Nanobody variants against human CPPED1

The starting design is a 119-residue nanobody (VHH) that sits against a patch of helices and loops on the human serine/threonine-protein phosphatase CPPED1. All structures and binding outcomes here are computed predictions, and none comes from an experiment.

Target sequence: MSAAEAGGVFHRARGRTLAAFPAEKESEWKGPFYFILGADPQFGLIKAWSTGDCDNGGDEWEQEIRLTEQAVQAINKLNPKPKFFVLCGDLIHAMPGKPWRTEQTEDLKRVLRAVDRAIPLVLVSGNHDIGNTPTAETVEEFCRTWGDDYFSFWVGGVLFLVLNSQFYENPSKCPSLKQAQDQWLDEQLSIARQRHCQHAIVFQHIPLFLESIDEDDDYYFNLSKSTRKKLADKFIHAGVKVVFSGHYHRNAGGTYQNLDMVVSSAIGCQLGRDPHGLRVVVVTAEKIVHRYYSLDELSEKGIEDDLMDLIKKK

Starting nanobody sequence: QVQLQESGGGLVQPGGSLRLSCAASGFNFDEHWMSWVRQAPGEGREWVSSISQKGEHKHYADSVKGRFTIARDNVKNTLYLLMDSLKSDDTAVYYCARLVFGKTANDSWGQGTQVTVSS

A model of the two together, with the target as the first chain:
Amino acid sequence: MSAAEAGGVFHRARGRTLAAFPAEKESEWKGPFYFILGADPQFGLIKAWSTGDCDNGGDEWEQEIRLTEQAVQAINKLNPKPKFFVLCGDLIHAMPGKPWRTEQTEDLKRVLRAVDRAIPLVLVSGNHDIGNTPTAETVEEFCRTWGDDYFSFWVGGVLFLVLNSQFYENPSKCPSLKQAQDQWLDEQLSIARQRHCQHAIVFQHIPLFLESIDEDDDYYFNLSKSTRKKLADKFIHAGVKVVFSGHYHRNAGGTYQNLDMVVSSAIGCQLGRDPHGLRVVVVTAEKIVHRYYSLDELSEKGIEDDLMDLIKKK
Amino acid sequence: QVQLQESGGGLVQPGGSLRLSCAASGFNFDEHWMSWVRQAPGEGREWVSSISQKGEHKHYADSVKGRFTIARDNVKNTLYLLMDSLKSDDTAVYYCARLVFGKTANDSWGQGTQVTVSS
């Protein structure tokens, strides 16, 4: 453990909560507000992808450092400040046990320390952070490094749920951990129904689906049809309005009944035509409005006037 | 349906230069990373260079770094490899490839173009 970790550089989720947002202060509507969502900085992937060897650690990540520094500087310039900055998984590329993992982790910690102290970080686990087949040991490593893998918090009467979606992809080496999340999730969704919260929002790394609830299983980029339907139905019943995810390295999504699945493209390596970017998410009393910005657009021009009007509306 | 057609190979002396081209059709060229790989006689395929969708990221194998330049023209749907300071070790069949996540790399290869470097 470095001195920087002991100094509390990151407001790590603990006890299935986030201390940056004490529930007693956040239980009532206090919007409008906004937050920034990024995904897949994934230090090491650009090089690994370029060589066709994504199963190893990736021995170069200077470009991901520069892109993530650009993202941090763009966020730090925003006025008014966003309520938080969420990174929606795949913080680094090297999976547990792969070379370069420690170095990628330390470099990402260094870059994220530059985020304005008034802007809490929310960190979501991805398959590269905990492994494609997580174990108790890989989950514990993530939790020591970044904080809890699943937790909830309130902002201005809105309930946010952070899920470890790898438990829905492959719990075979940690079935009791998946069971614990399932029990906790059912409790949180019950609270969402009973409280009549203004909105309920989910962050998870793996999207439920990319375009349609009925699409074919991809076996990597989406959850299986039975799993995604079960989760979507639970979310809808509890009044969850939107799920935000990364993982796909492309913008995607769709609507199932009144639930939006929003897949946000990458800060790091792009697998489609999208620019490196961040998503601005505005929460009003009535709706959740979001837009993907390239890092260049956000850095140079900030948030467009129509979204700023929503942010400043009473 | 994906078609990749390499050209521009030939016989050249050590220290010489060649420019390889790859015409692409049957897919949205500007949505994909592209790469060059090569295969010398009796060897497996060796990755040479890759380029991102808009050319903002370019990567090279150590064996060719500083001598080869990858480029693309998204208007003409063409991938290029400019080879300078050629060595006998560069003798190989050169293939262009579309980088695709998943199993089917074979849909992502052309027929190749022969480069021979001999004194």

Numbering runs sequentially along each chain and follows no antibody scheme. In the binder's CDR1, D30 forms a salt bridge with target R273, and E31 rests against the same arginine. Binder W33 lies against target I46, W49, S50 and C269 and hydrogen-bonds to the backbone of Q270. The binder's framework W47 and CDR2 S50 both touch target S50 and hydrogen-bond to its backbone, with W47 also reaching target T51.

Further along CDR2, Q53 hydrogen-bonds to the target backbone at Q270 and G272. Binder H57 meets target I46 and Q63 and hydrogen-bonds to H276, while binder H59 leans on target K47 and S50. In CDR3, L99 touches target W49, and F101 sits among target W49, Y220 and F221. Each variant is made from and compared with the reference, meaning the best design so far.

Variant 1. F101M, in CDR3, is predicted to impair binding severely. The phenylalanine sits in an aromatic cluster of target W49, Y220 and F221, and with methionine the nanobody can no longer be placed reliably. Methionine is hydrophobic too, so the loss suggests that this site favors a flat, rigid ring over a flexible chain. The starting design remains the reference.

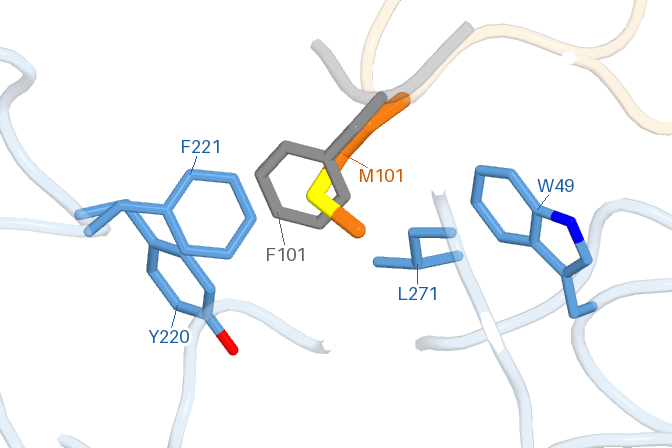
F101M beside target W49, Y220, F221 and L271, with the old side chain in gray, the new one in orange and target residues in blue. In every panel, a dashed line is a polar contact in that particular model; the text follows the consensus of the predictions, so the two can differ.

Variant 2. K54Q/F101Y, spanning CDR2 and CDR3, is expected to be a much weaker binder. In the reference, K54 only grazes target R273, whereas F101 occupies the aromatic cluster. The variant gives no dependable structure from which to read new contacts. A tyrosine hydroxyl may be costly to bury among those rings, but its effect cannot be separated from that of K54Q. Neither edit is kept.

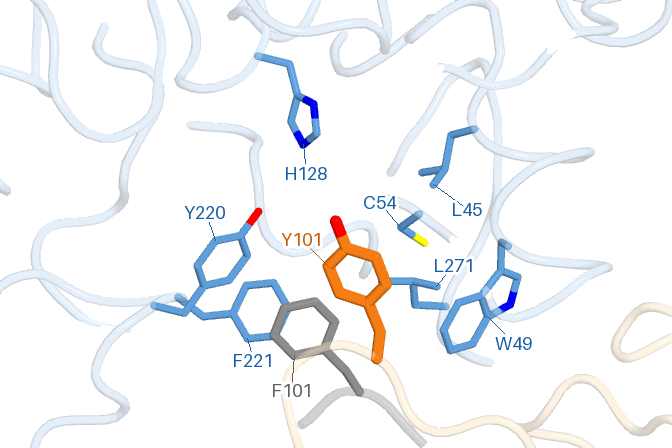
F101Y, with surrounding target residues including W49, H128, Y220 and F221.

Variant 3. With H59Y/F101W, in CDR2 and CDR3, predicted binding is improved. Binder Y59 keeps the histidine's contacts with target K47 and S50 and adds I46. Binder W101 retains target W49, Y220 and F221 and extends to L45, C54 and L271. Elsewhere, binder W33 loses touch with target C269. Both larger rings plausibly cover more hydrophobic surface, though the gain cannot be assigned to either alone. Both edits pass into the new reference.

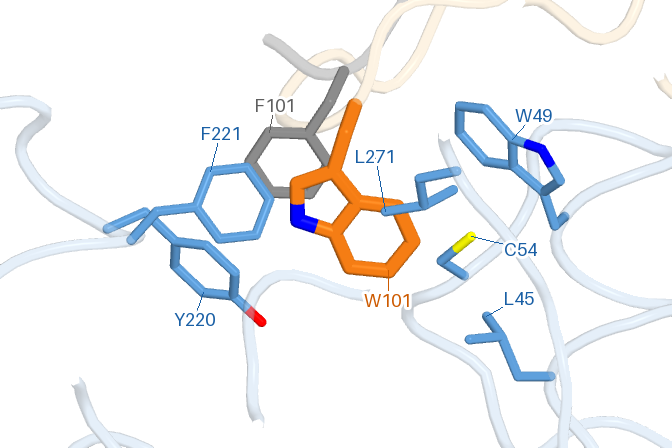
F101W among target L45, W49, C54, Y220, F221 and L271.

Variant 4. E31Y, in CDR1, leaves predicted binding essentially unchanged. In the current reference, E31 both lies against target R273 and forms a salt bridge with it. Tyrosine gives up the charge pairing and touches target R250, G272 and R273. Binder N28 also comes against target R273, while binder H57 parts from target I46. The gains and losses appear to cancel, and the edit is not carried forward.

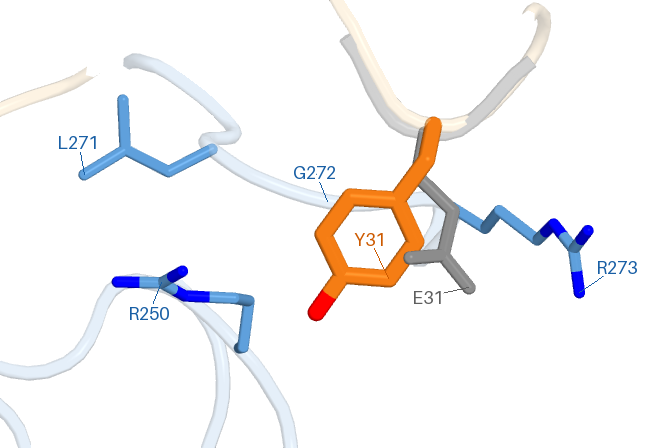
E31Y near target R250, L271, G272 and R273.

Variant 5. For H57N, in CDR2, predicted binding is about the same. The histidine's contacts with target I46 and Q63 and its hydrogen bond to H276 give way to a hydrogen bond from asparagine to target Q63. Binder Y59 also gains a hydrogen bond to that glutamine, while binder K54 comes close to the like charge of target R273. The new polar bonds may just compensate for the lost ring and the repulsion. The reference keeps H57.

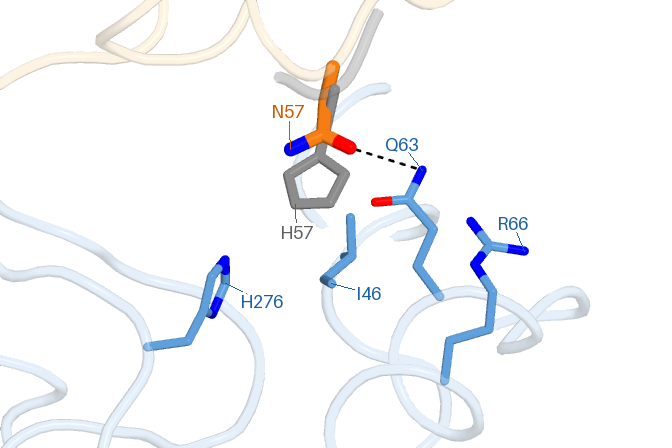
H57N with target I46, Q63, R66 and H276.

Variant 6. Y59H/L99V, in CDR2 and CDR3, makes predicted binding far weaker. In the reference, Y59 covers target I46, K47 and S50, and L99 touches target W49 on the same helical stretch. The variant's placement is too uncertain to describe. Shortening both side chains may loosen the hold on that helix, although the share of each edit is unknown. Both are dropped.

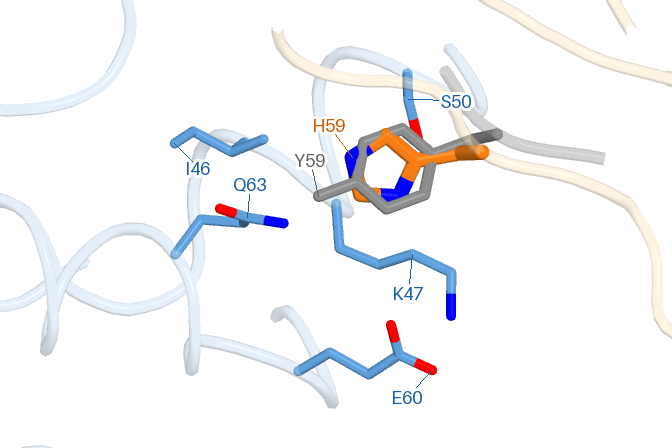
Y59H alongside target I46, K47, S50, E60 and Q63.

Variant 7. E31F is expected to bind about as well as the reference. Phenylalanine stays against target R273 but cannot form the glutamate's salt bridge, and binder W33 regains its contact with target C269. As with tyrosine, a ring of this size seems an even trade for the charge pair. The reference is unchanged.

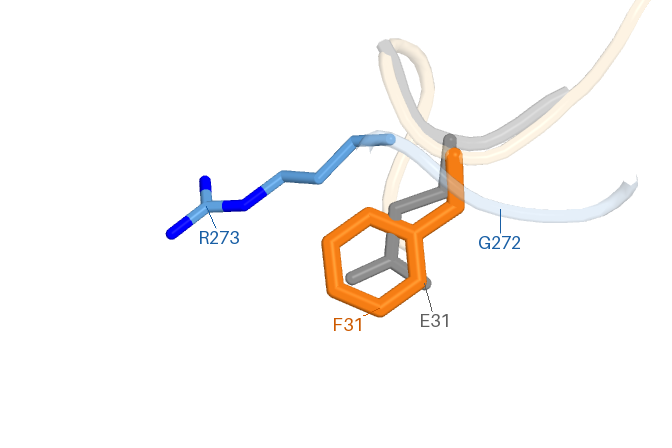
E31F next to target G272 and R273.

Variant 8. With Q53M/Y59H, both in CDR2, predicted binding is sharply reduced. Binder Q53 lies against target Q270 and G272 and hydrogen-bonds to their backbone, a role that methionine's side chain is poorly equipped to fill. Binder Y59 covers target I46, K47 and S50. No trustworthy arrangement emerges for the variant. Y59H also appears in variant 6, which casts suspicion on it, but it is never tested alone and the starting design docks with histidine there. Neither edit is retained.

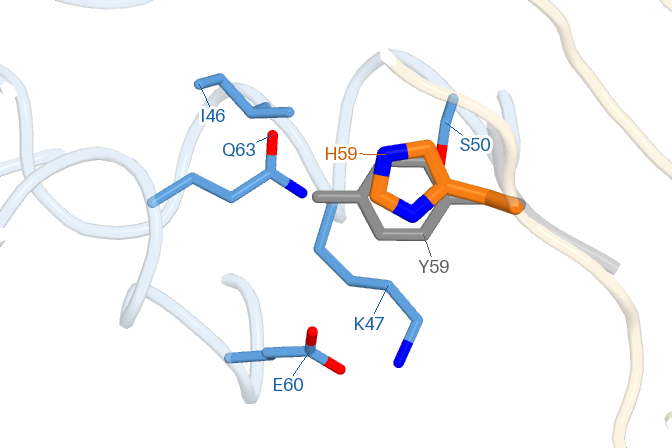
Y59H shown with target I46, K47, S50, E60 and Q63.

Variant 9. E31W is predicted to improve binding. Tryptophan rests against target R273, and the salt bridges to that arginine from binder positions 30 and 31 both disappear. A broad, electron-rich indole suits an arginine side chain, offering surface contact and possibly a cation–π attraction. That may be why tryptophan comes out ahead where the smaller tyrosine and phenylalanine only break even. W31 joins Y59 and W101 in the reference.

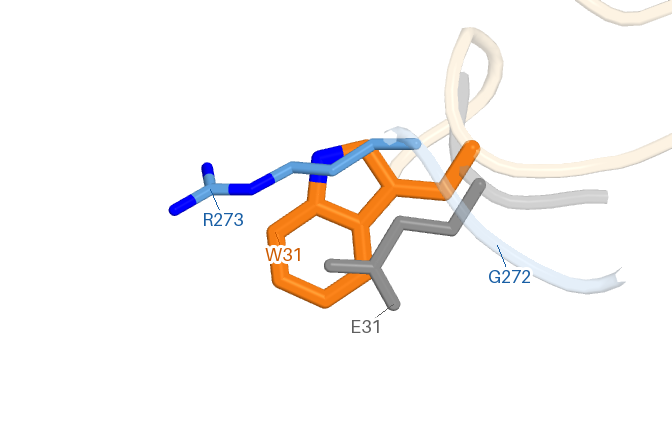
E31W beside target G272 and R273.

Variant 10. L99I, in CDR3, is expected to be a weaker binder. Isoleucine touches target W49 as leucine does, but nearby binder W101 loses its contact with target C54. Branching closer to the backbone may shift CDR3 and disturb how the tryptophan sits, though the contacts at position 99 itself do not explain the result. Leucine stays.

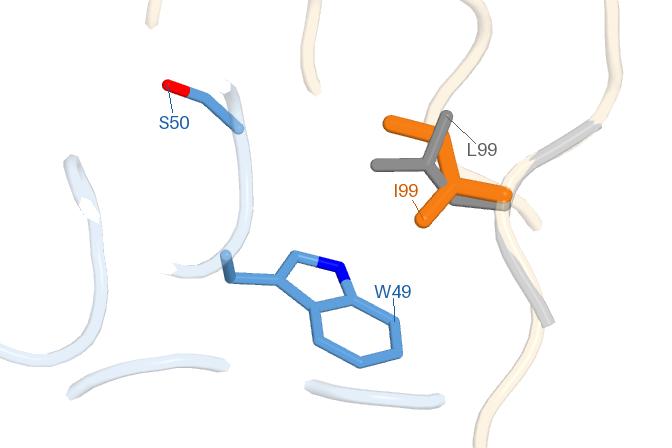
L99I with target W49 and S50.

Variant 11. W31D reduces predicted binding. Aspartate keeps contact with target R273 and forms a salt bridge to it, and binder D30 recovers its own. Binder Q53 also settles against target Q270, and binder E56 gains a hydrogen bond to target H276. These added contacts do not account for a weaker result. One reading is that exposed charge pairs, which must compete with water, are worth less here than the indole's surface. The reference keeps W31.

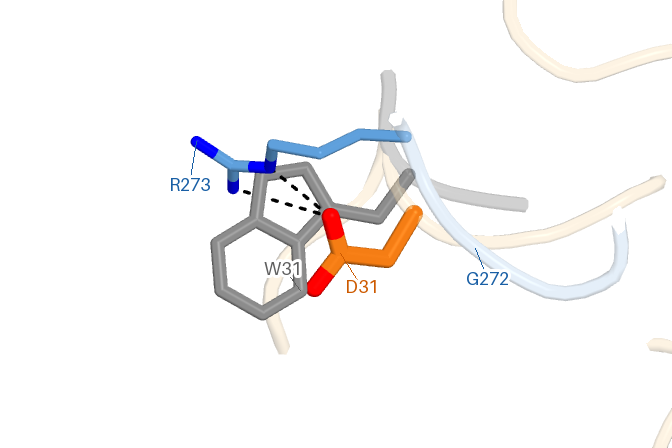
W31D near target G272 and R273.

Variant 12. H57L makes no appreciable difference to predicted binding. Leucine preserves the contacts with target I46 and Q63 but lacks the hydrogen bond to H276, and binder W33 loses its bond to the backbone of target Q270. Hydrophobic contact may make up the difference. Together with H57N, this suggests that position 57 tolerates both polar and nonpolar side chains. The edit is set aside.

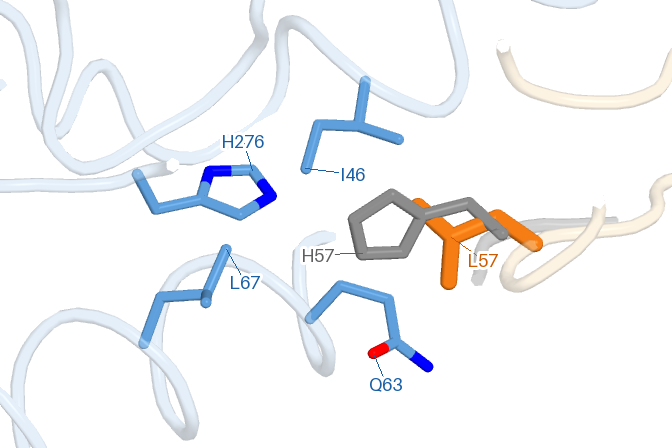
H57L among target I46, Q63, L67 and H276.

Variant 13. W33S, in CDR1, is predicted to impair binding greatly. The tryptophan links two parts of the target, lying on helical I46, W49 and S50 while hydrogen-bonding to the loop backbone at Q270. With serine, the modelled complex has no reliable orientation. So small a side chain probably cannot span the gap and leaves a cavity within the interface. W33 is retained.

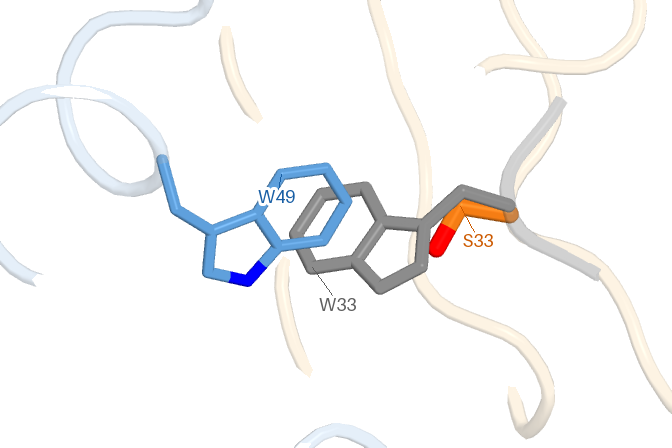
W33S beside target W49, with the old binder laid onto the new pose.

Variant 14. With H57Y, predicted binding is stronger. Tyrosine keeps the contact with target Q63 and the hydrogen bond to H276, gives up I46, and now also lies against H276. Asparagine and leucine, both neutral in outcome, do not engage that target histidine, so the gain plausibly comes from combining close contact with a hydrogen bond there. This variant becomes the reference.

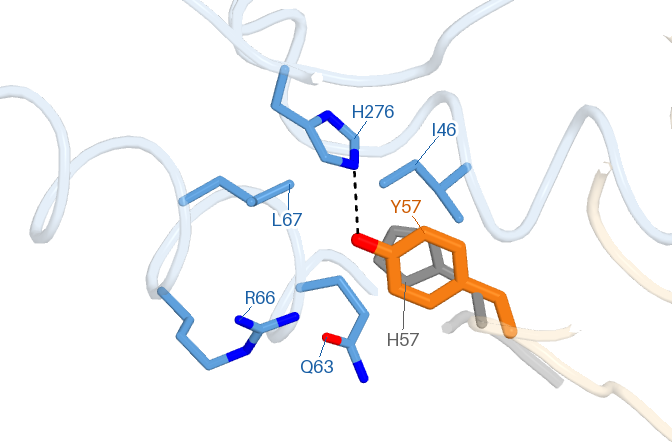
H57Y with target I46, Q63, R66, L67 and H276.

The best design overall is variant 14, which carries E31W/H57Y/H59Y/F101W relative to the start. It is expected to be a much stronger binder than the starting design, and its interface is modelled with confidence.

Final nanobody sequence: QVQLQESGGGLVQPGGSLRLSCAASGFNFDWHWMSWVRQAPGEGREWVSSISQKGEYKYYADSVKGRFTIARDNVKNTLYLLMDSLKSDDTAVYYCARLVWGKTANDSWGQGTQVTVSS

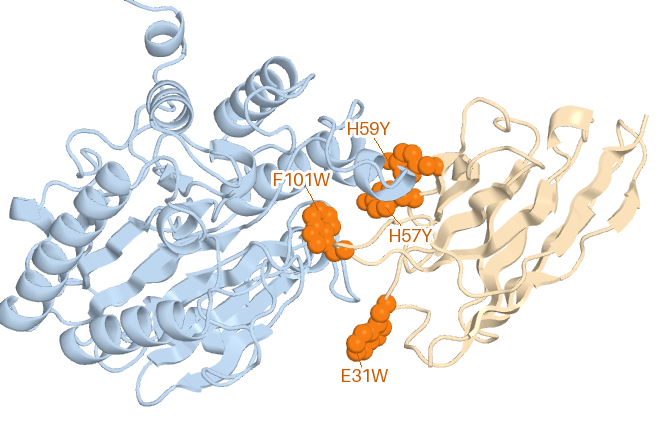
The whole final complex, with the target in pale blue, the binder in pale orange and the side chains that differ from the start as orange spheres.

Against this surface of CPPED1, the predictions favor large aromatic side chains. They favor binder W33 bridging the target helix and the Q270 loop, W31 against target R273, and Y57 touching and hydrogen-bonding to target H276. They also favor, as a pair, binder W101 in the hydrophobic cluster around target W49, Y220 and F221 and binder Y59 over target I46, K47 and S50. Leucine is preferred to isoleucine at binder position 99. Binder W47, S50 and Q53 supply hydrogen bonds to the target backbone, though none is tested alone.

The predictions argue against serine at binder position 33, methionine at 101, and trading the tryptophan at 31 for an acidic residue, even one that makes a salt bridge. They also strongly disfavor K54Q/F101Y, Y59H/L99V and Q53M/Y59H, without showing which edit in each pair is responsible.